Student: The target is the acetolactate synthase small subunit from the TACK group.

Its sequence is: MERVLSVRAFGGLDQLLRVVNALRRGRAEVRGFEVRFIGKEIVALIRVDGGSEEIKWVAKKIYSLPEVKSVDLIENELLENPILG

The starting nanobody, numbered sequentially like the target, is: QVQLQESGGGLVQPGGSLRLSCAASGFTLNGGTMSWVRQAPGEGREWVSYIILILGETYYADSVKGRFTIARDNVKNTLYLLMDSLKSDDTAVYYCARYRNLVDRYGNVKPFDVWGQGTQVTVSS

Predicted starting complex, target first:
């Protein structure tokens, strides 16, 4: 199953490398990777494909990195998954 | 404390226009998604428009494409829905919602959402 992770973290290229290393060590396949540098932060959008446990493992590893502010799972499909509370 | 407050609804004739506002407090527009959802009398909630905040990417239900525009103002911390060419079928209570799927320290996904109280839009001839 394919999911999108959104990562906000303080740091620059060194933090990006830590995120990439977490992805490399995981068993989820990376299908896409977009990074924006916004002030002193990075925002990474990571399309991963894997089972729920593989994606959970990668998300946990990224969350545990220093200076990570948040990890979100983003619904990446248009209109098919309405947001309901 | 995250709060959302809608305004701008009212009575309008078919073909008319309205601008809805959703003032946000307690968060910055830097993650997750925001949406407009409407509920017509006697019907379920219908998704209208959606923005992925960090990307600025916008999406629309087929029923409103070309007529409605979602927009945001980061300075005012406000989301807008610009509605043109209104039809009687657009009559509904319009809700603004913020949605995130936050990952916790164990890797579990924790949904987080906040809804406003809604604003009534009535389109009648």
């Amino acid at each position: 199953m394919e999911r999108v992770l959104s990562v906000r973290a303080f740091g620059g290229l060194d933090q990006l490398l830590r995120v990439v290393n977490a992805l490399r060590r995981g068993r989820a396949e990376v299908r896409g990777f977009e990074v924006r540098f916004i002030g002193k932060e990075i925002v990474a959008l990571i399309r991963v494909d894997g089972g729920s446990e593989e994606i959970k493992w990668v998300a946990k590893k990224i969350y545990s990195l220093p200076e990570v502010k948040s990890v979100d799972l983003i619904e990446n499909e248009l209109l098919e998954n309405p947001i309901l509370g | 404390q995250v709060q959302l407050q809608e305004s701008g609804g009212g009575l309008v004739q078919p073909g008319g226009s309205l601008r809805l506002s959703c003032a946000a407090s307690g968060f910055t527009l830097n993650g997750g998604t925001m949406s407009w959802v409407r509920q017509a009398p006697g019907e379920g909630r219908e998704w209208v428009s959606y923005i992925i905040l960090i990307l600025g990417e916008t999406y629309y239900a087929d029923s409103v494409k070309g007529r409605f525009t979602i927009a945001r103002d980061n300075v005012k911390n406000t989301l807008y829905l610009l509605m043109d060419s209104l039809k009687s079928d657009d009559t509904a209570v319009y809700y603004c919602a913020r949605y995130r799927n936050l990952v916790d320290r164990y890797g579990n996904v924790k949904p987080f959402d906040v809804w406003g109280q809604g604003t009534q839009v009535t389109v009648s001839s």

All structures and outcomes here are computed predictions, with no experiment behind them.

What does p.Leu29Asp, in the binder's CDR1, do?

Tutor: It ranks better and becomes the running best. Leu29 has no consistent partner, whereas Asp29 lies against the target's Arg8 and forms a salt bridge with it. That charge pairing probably explains the gain, though binder Ile52 also picks up contacts with target Leu45 and Ile74.

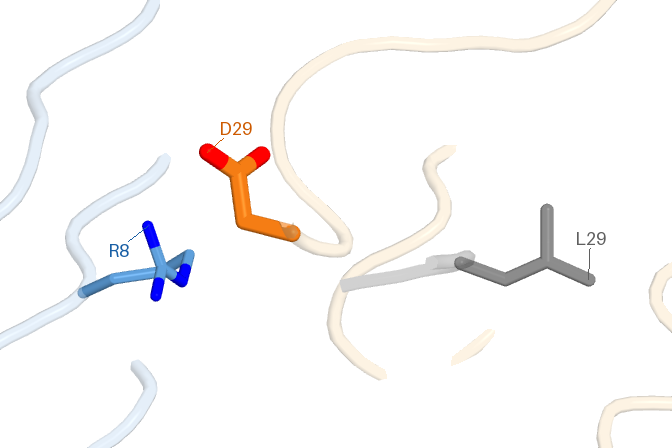
The p.Leu29Asp site beside target Arg8, with the old side chain gray, the new one orange and target residues blue. Only one of the repeated predictions is pictured each time, with dashes for its possible hydrogen bonds; some don't hold up in repeat predictions, and the text doesn't count them.

Student: What about p.Tyr99Ala, p.Tyr106Trp and p.Gly107Trp together in CDR3?

Tutor: This mutant comes out far behind in the prediction. In the running best, Tyr99 rests on target Leu78, while positions 106 and 107 graze target Lys60. The mutant cannot be placed reliably, so lost packing and added bulk are both possible causes.

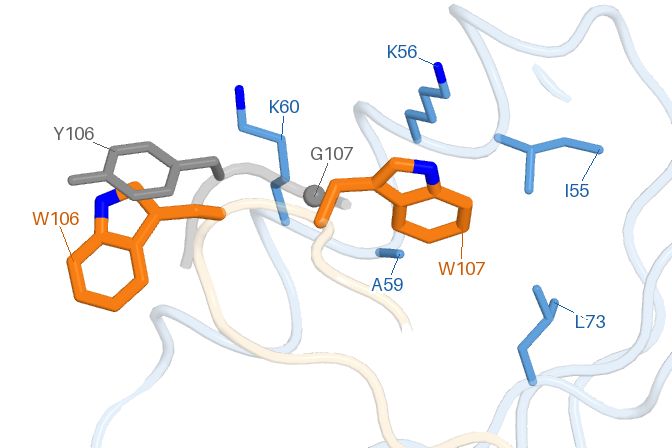
Substitutions p.Gly107Trp and p.Tyr106Trp, with target Lys56, Ala59 and Lys60.

Student: And p.Asn101Ile alone, in the same loop?

Tutor: The predicted effect is strongly negative. Asn101 pairs backbone to backbone with target Leu73, and its side chain also hydrogen-bonds to that residue's backbone. Isoleucine lacks the amide and branches near the main chain, which may disturb the pairing, but no dependable pose emerges to check this.

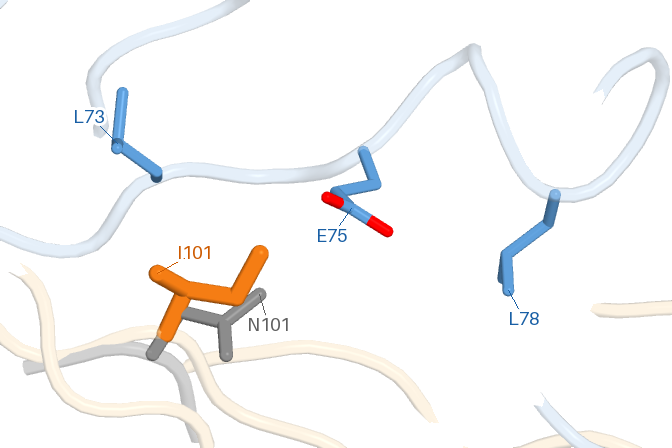
The p.Asn101Ile site with target Leu73, Glu75 and Leu78.

Student: How do p.Asp29Trp and p.Gly32Asn in CDR1 fare with p.Gly107Gln in CDR3?

Tutor: They rank far worse, and the binding mode becomes uncertain. Tryptophan cannot keep the salt bridge to target Arg8. Both glycines also gain side chains close to the target, 32 by its Asp72 and 107 by its Lys56 and Lys60, so blame cannot be assigned.

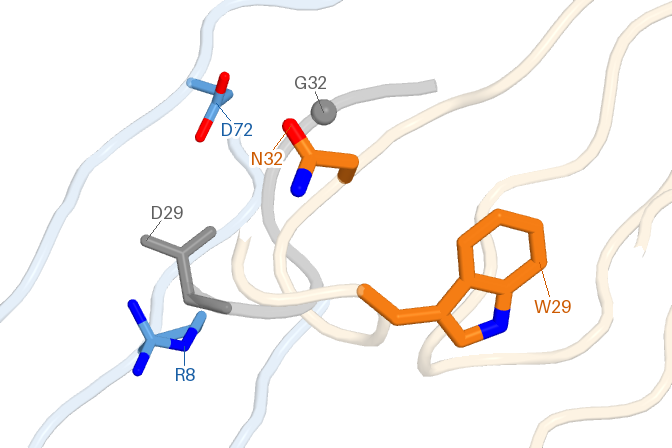
Substitutions p.Asp29Trp and p.Gly32Asn laid onto the earlier pose, with target Arg8 and Asp72.

Student: What of p.Ile54Leu and p.Glu57Tyr in CDR2, plus p.Tyr106Glu in CDR3?

Tutor: The ranking is essentially unchanged, so the running best stays. Glu106 gains a salt bridge to target Lys60. Tyr57 trades a salt bridge with target Arg47 for a hydrogen bond to target Glu34, and position 54 loses touch with target Leu45. Gains and losses may cancel.

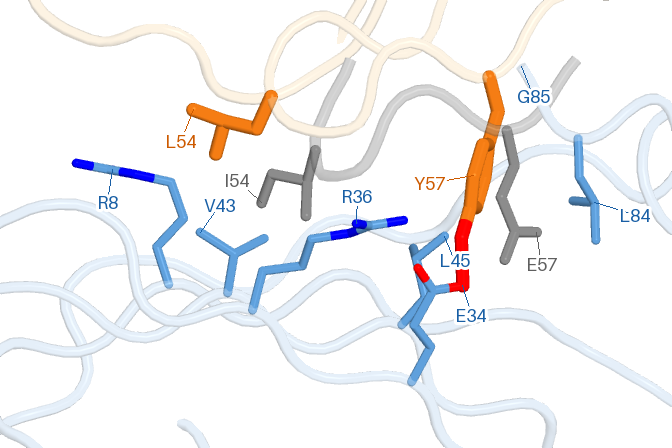
Substitutions p.Ile54Leu and p.Glu57Tyr, with target Arg8, Glu34, Val43 and Leu45.

Student: Suppose p.Asn30Asp in CDR1 joins p.Tyr106Arg and p.Asn108Ser in CDR3.

Tutor: That is expected to hurt. Asp30 only brushes target Arg8, Arg106 only brushes target Lys60, and Ser108 finds no lasting partner. Meanwhile binder Asp29 loses its salt bridge to Arg8, a plausible cost that cannot be traced to any one substitution.

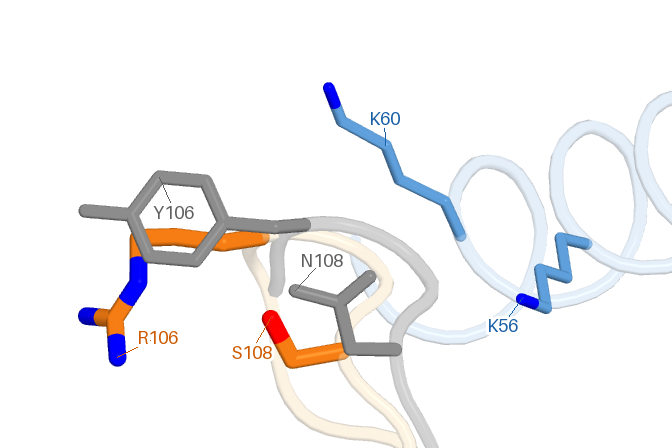
Substitutions p.Tyr106Arg and p.Asn108Ser, with target Lys56 and Lys60.

Student: What happens with p.Tyr50Phe in CDR2?

Tutor: The modelled interface improves, and this becomes the running best. Tyr50 contacts target Leu79, while Phe50 reaches Asn76 and Leu78 as well. Binder Trp47, in the framework, also meets Asn76. Without its hydroxyl, the ring seems to settle better against this leucine-rich stretch.

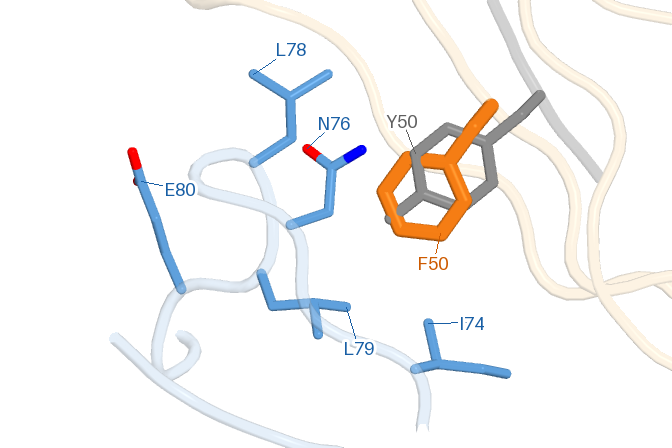
The p.Tyr50Phe site with target Asn76, Leu78 and Leu79.

Student: And p.Phe50Thr and p.Ile52Val in CDR2, with p.Arg105Leu in CDR3?

Tutor: This mutant ranks worse. Thr50 retains only target Leu79, and Val52 keeps target Leu45 but loses Ile74. Leu105 still leans on target Tyr63, as arginine does. The smaller CDR2 side chains probably cover too little hydrophobic surface, although neither is tested alone.

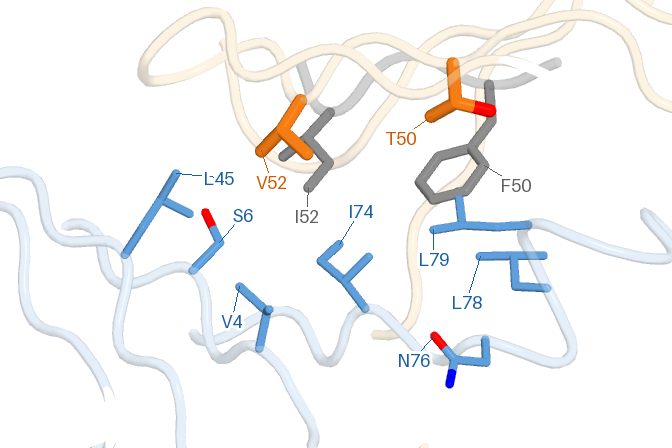
Substitutions p.Phe50Thr and p.Ile52Val, with target Leu45, Ile74, Leu78 and Leu79.

Student: How about one substitution per loop: p.Gly31Ser, p.Leu55Phe and p.Val103Phe?

Tutor: The trio comes out ahead in the prediction and is carried forward. Phe55 keeps leucine's contacts with target Glu34, Arg36, Val43 and Leu45, adding Val35 and Ala44. Phe103 preserves the backbone hydrogen bond to target Val71 and extends its packing from Ala59 and Val71 to Leu5, Asp72 and Leu73. Ser31 only skims the target. Broader coverage by the rings is a likely reason, but no single substitution can be credited.

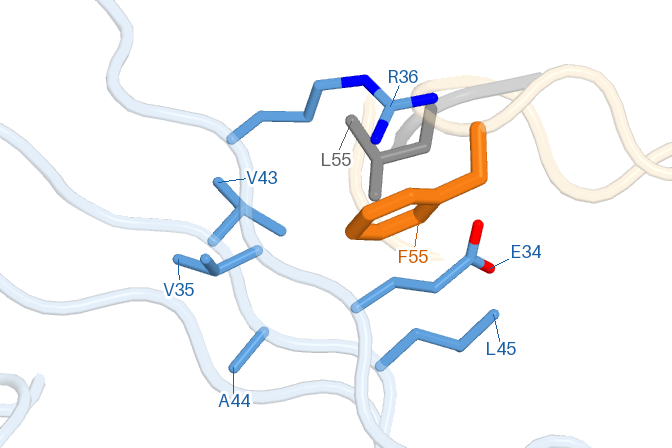
The p.Leu55Phe site with target Glu34 to Arg36 and Val43 to Leu45.

Student: What does p.Asn101Trp do in CDR3?

Tutor: The modelled interface deteriorates sharply. Trp101 keeps the backbone bond to target Leu73 and adds contact with Glu77, but binder Phe50 loses target Leu78 and Leu79. The large ring may win its contact at the expense of packing elsewhere.

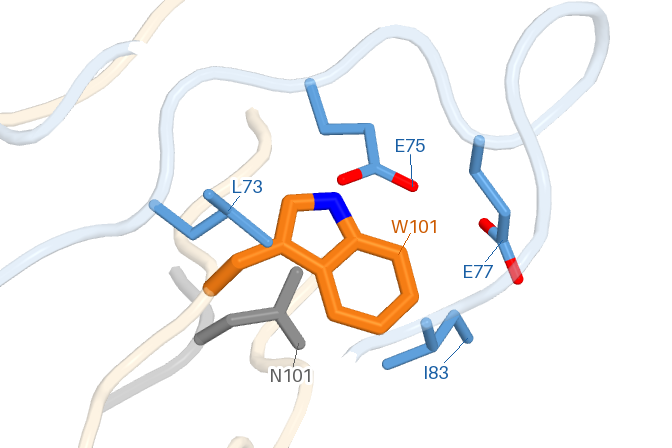
The p.Asn101Trp site with target Leu73, Glu75 and Glu77.

Student: And p.Asp29Arg in CDR1?

Tutor: It ranks far worse. The salt bridge to target Arg8 disappears, and Arg29 lies against target Ile38 instead, presumably avoiding the like charge. Binder Phe50 and Tyr59 also lose target Leu79. This supports the value of an acid at 29.

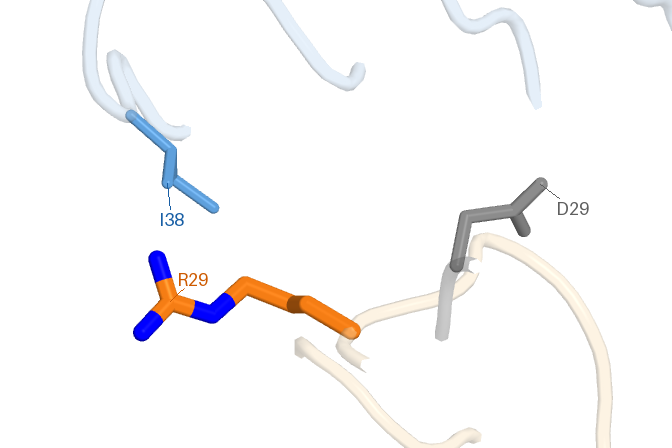
The p.Asp29Arg site with target Ile38, the old binder laid onto the new pose.

Student: What follows from p.Phe50Leu and p.Phe55Leu in CDR2, with p.Arg100Tyr in CDR3?

Tutor: The predicted effect is large and negative, with no trustworthy placement of the binder. Two well-packed rings go, along with Arg100's hydrogen bond to target Ser70 and salt bridge to target Asp72. This mutant cannot separate those losses.

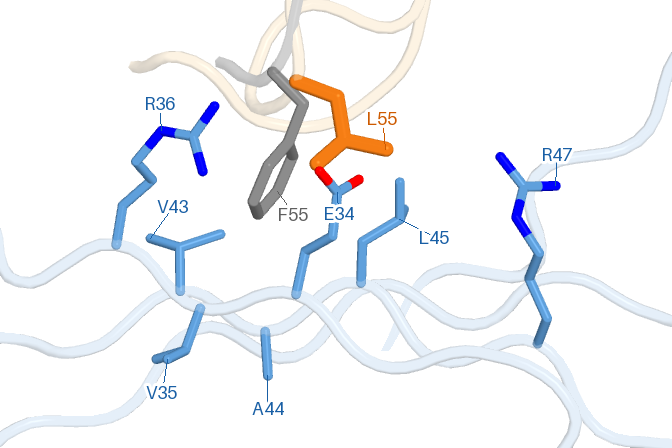
Substitution p.Phe55Leu laid onto the earlier pose, with target Glu34, Arg36, Val43 and Leu45.

Student: How does p.Tyr59Asp in CDR2 do alongside p.Asp104Glu and p.Arg105Pro in CDR3?

Tutor: The mutant falls far behind in the prediction, and its pose is unresolved. In the running best, Tyr59 hydrogen-bonds to target Arg47 and contacts Leu79, while Arg105 rests on target Tyr63 and Asp104 grazes it. Losing the tyrosine could matter, as could proline's constraint on the loop.

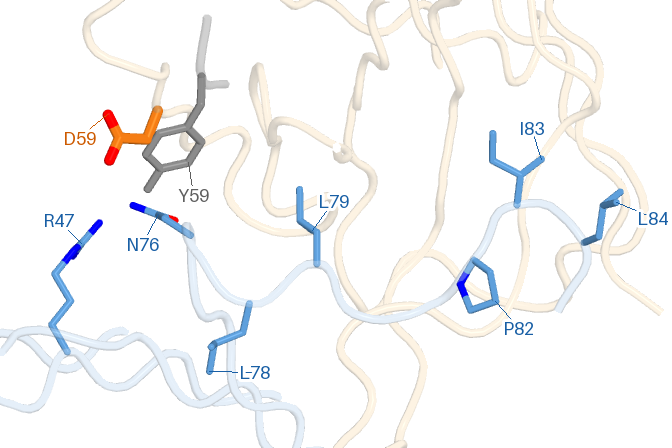
The p.Tyr59Asp site with target Arg47, Asn76 and Leu79.

Student: What about p.Ser31Arg, p.Thr58Glu and p.Val109Tyr, again one per loop?

Tutor: They are expected to hurt badly. The original residues make only glancing contact: Ser31 with target Arg8, Ser70 and Asp72, Thr58 with the target's C-terminus, and Val109 with its Leu73. All three replacements are larger, but without a credible pose, crowding is only a guess.

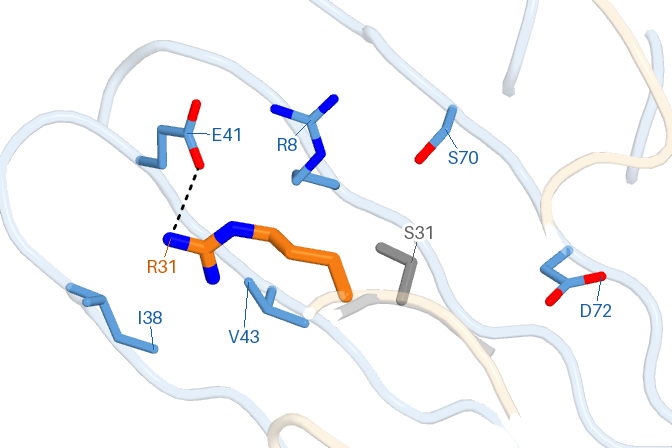
The p.Ser31Arg site with target Arg8, Ser70 and Asp72.

Student: And p.Thr58Ser by itself, in CDR2?

Tutor: It ranks worse. Threonine's faint contact with target Leu84 and Gly85 disappears, and serine finds nothing steady. So small a change in contacts does not really explain the result.

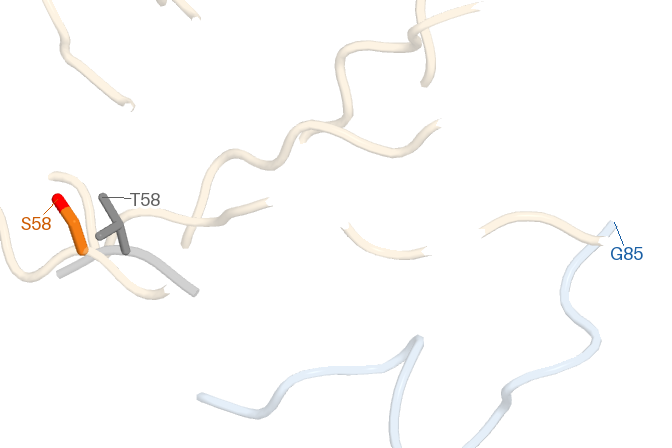
The p.Thr58Ser site with target Gly85.

Student: What is the effect of p.Asp104Val in CDR3?

Tutor: It is strongly negative in the prediction, which yields no reliable complex. Asp104 hardly meets target Tyr63, so direct contacts offer no explanation. The aspartate may support the shape of the loop beside binder Phe103.

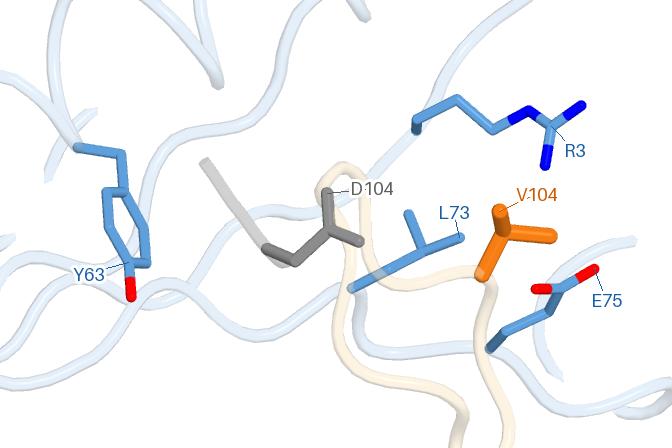
Substitution p.Asp104Val laid onto the earlier pose, with target Arg3, Tyr63, Leu73 and Glu75.

Student: How does p.Arg100Tyr fare alone?

Tutor: It comes out far behind the running best in the prediction. The hydrogen bond to target Ser70 and salt bridge to Asp72 vanish, leaving Tyr100 just brushing Asp72. The pose shifts, and binder Phe50 and Tyr59 lose target Leu79. Arginine's charge pairing appears to help hold the whole binder in position.

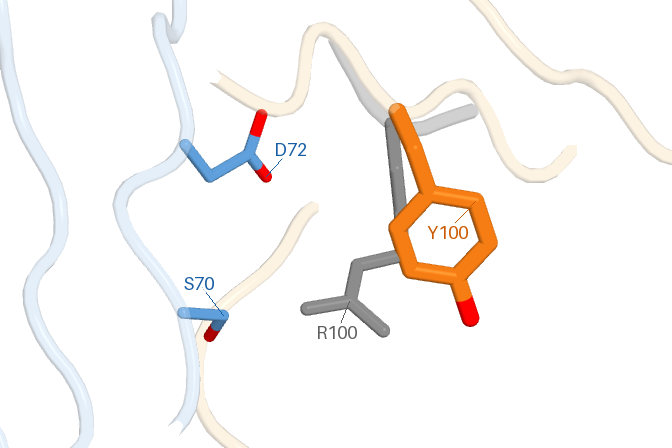
The p.Arg100Tyr site with target Ser70 and Asp72.

Student: And p.Glu57Lys in CDR2?

Tutor: The modelled interface deteriorates. Glu57 bridges to target Arg47 while sitting near the like-charged target Glu34. Lys57 bridges to Glu34 instead and touches target Leu45, while binder Ile54 loses target Arg36. With both charges nearby on the target, reversal may simply exchange one repulsion for another.

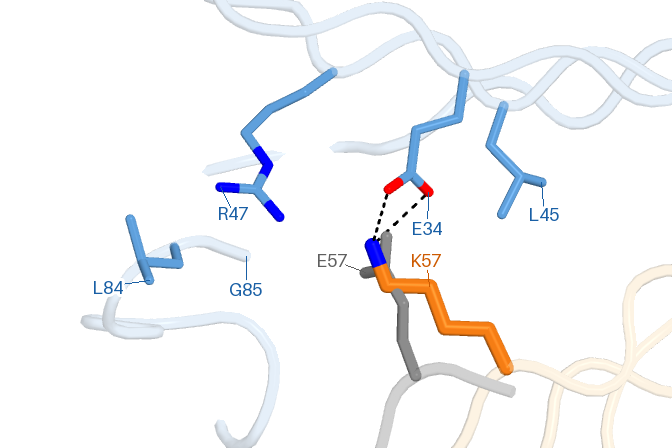
The p.Glu57Lys site with target Glu34, Leu45 and Arg47.

Student: Which design is best overall?

Tutor: The one carrying p.Leu29Asp, p.Gly31Ser, p.Tyr50Phe, p.Leu55Phe and p.Val103Phe. It ranks far better than the start, and its interface is predicted with confidence.

Its sequence is: QVQLQESGGGLVQPGGSLRLSCAASGFTDNSGTMSWVRQAPGEGREWVSFIILIFGETYYADSVKGRFTIARDNVKNTLYLLMDSLKSDDTAVYYCARYRNLFDRYGNVKPFDVWGQGTQVTVSS

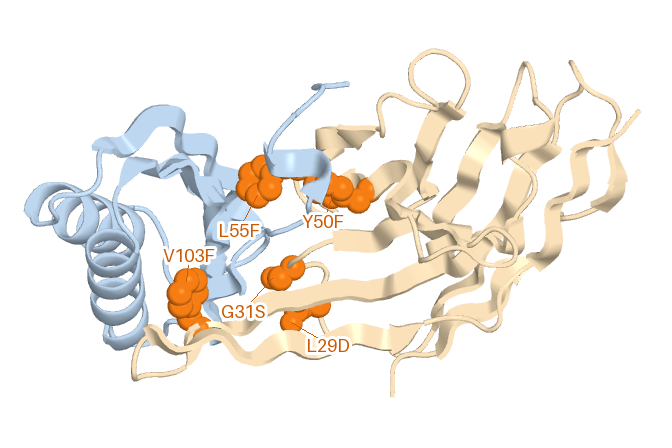
The whole final complex, target pale blue and binder pale orange, with side chains that differ from the start as orange spheres.

Student: So what does this target want from a binder?

Tutor: The predictions favor two charge pairs on the target's strands: binder Asp29 with Arg8, and binder Arg100 with Asp72. Beside them, CDR3 positions 101 and 103 pair with the target's backbone at Leu73 and Val71, and asparagine suits 101 better than isoleucine or tryptophan.

They also favor broad hydrophobic coverage. Phenylalanine at 50, against target Leu78 and Leu79, has the most direct support. Phenylalanines at 55, over target Val43 and Leu45, and at 103, over target Leu5 and Val71, are supported only as a group with Ser31. Binder Trp47, Ile52, Ile54 and Tyr59 add further packing.

The predictions argue against reversing the charge at binder positions 29 or 57, putting tyrosine at 100 and, more tentatively, shrinking the CDR2 packing residues. Light contact does not make a position free to change, either: binder Thr58 and Asp104 scarcely reach the target, yet the single substitution tried at each is expected to hurt.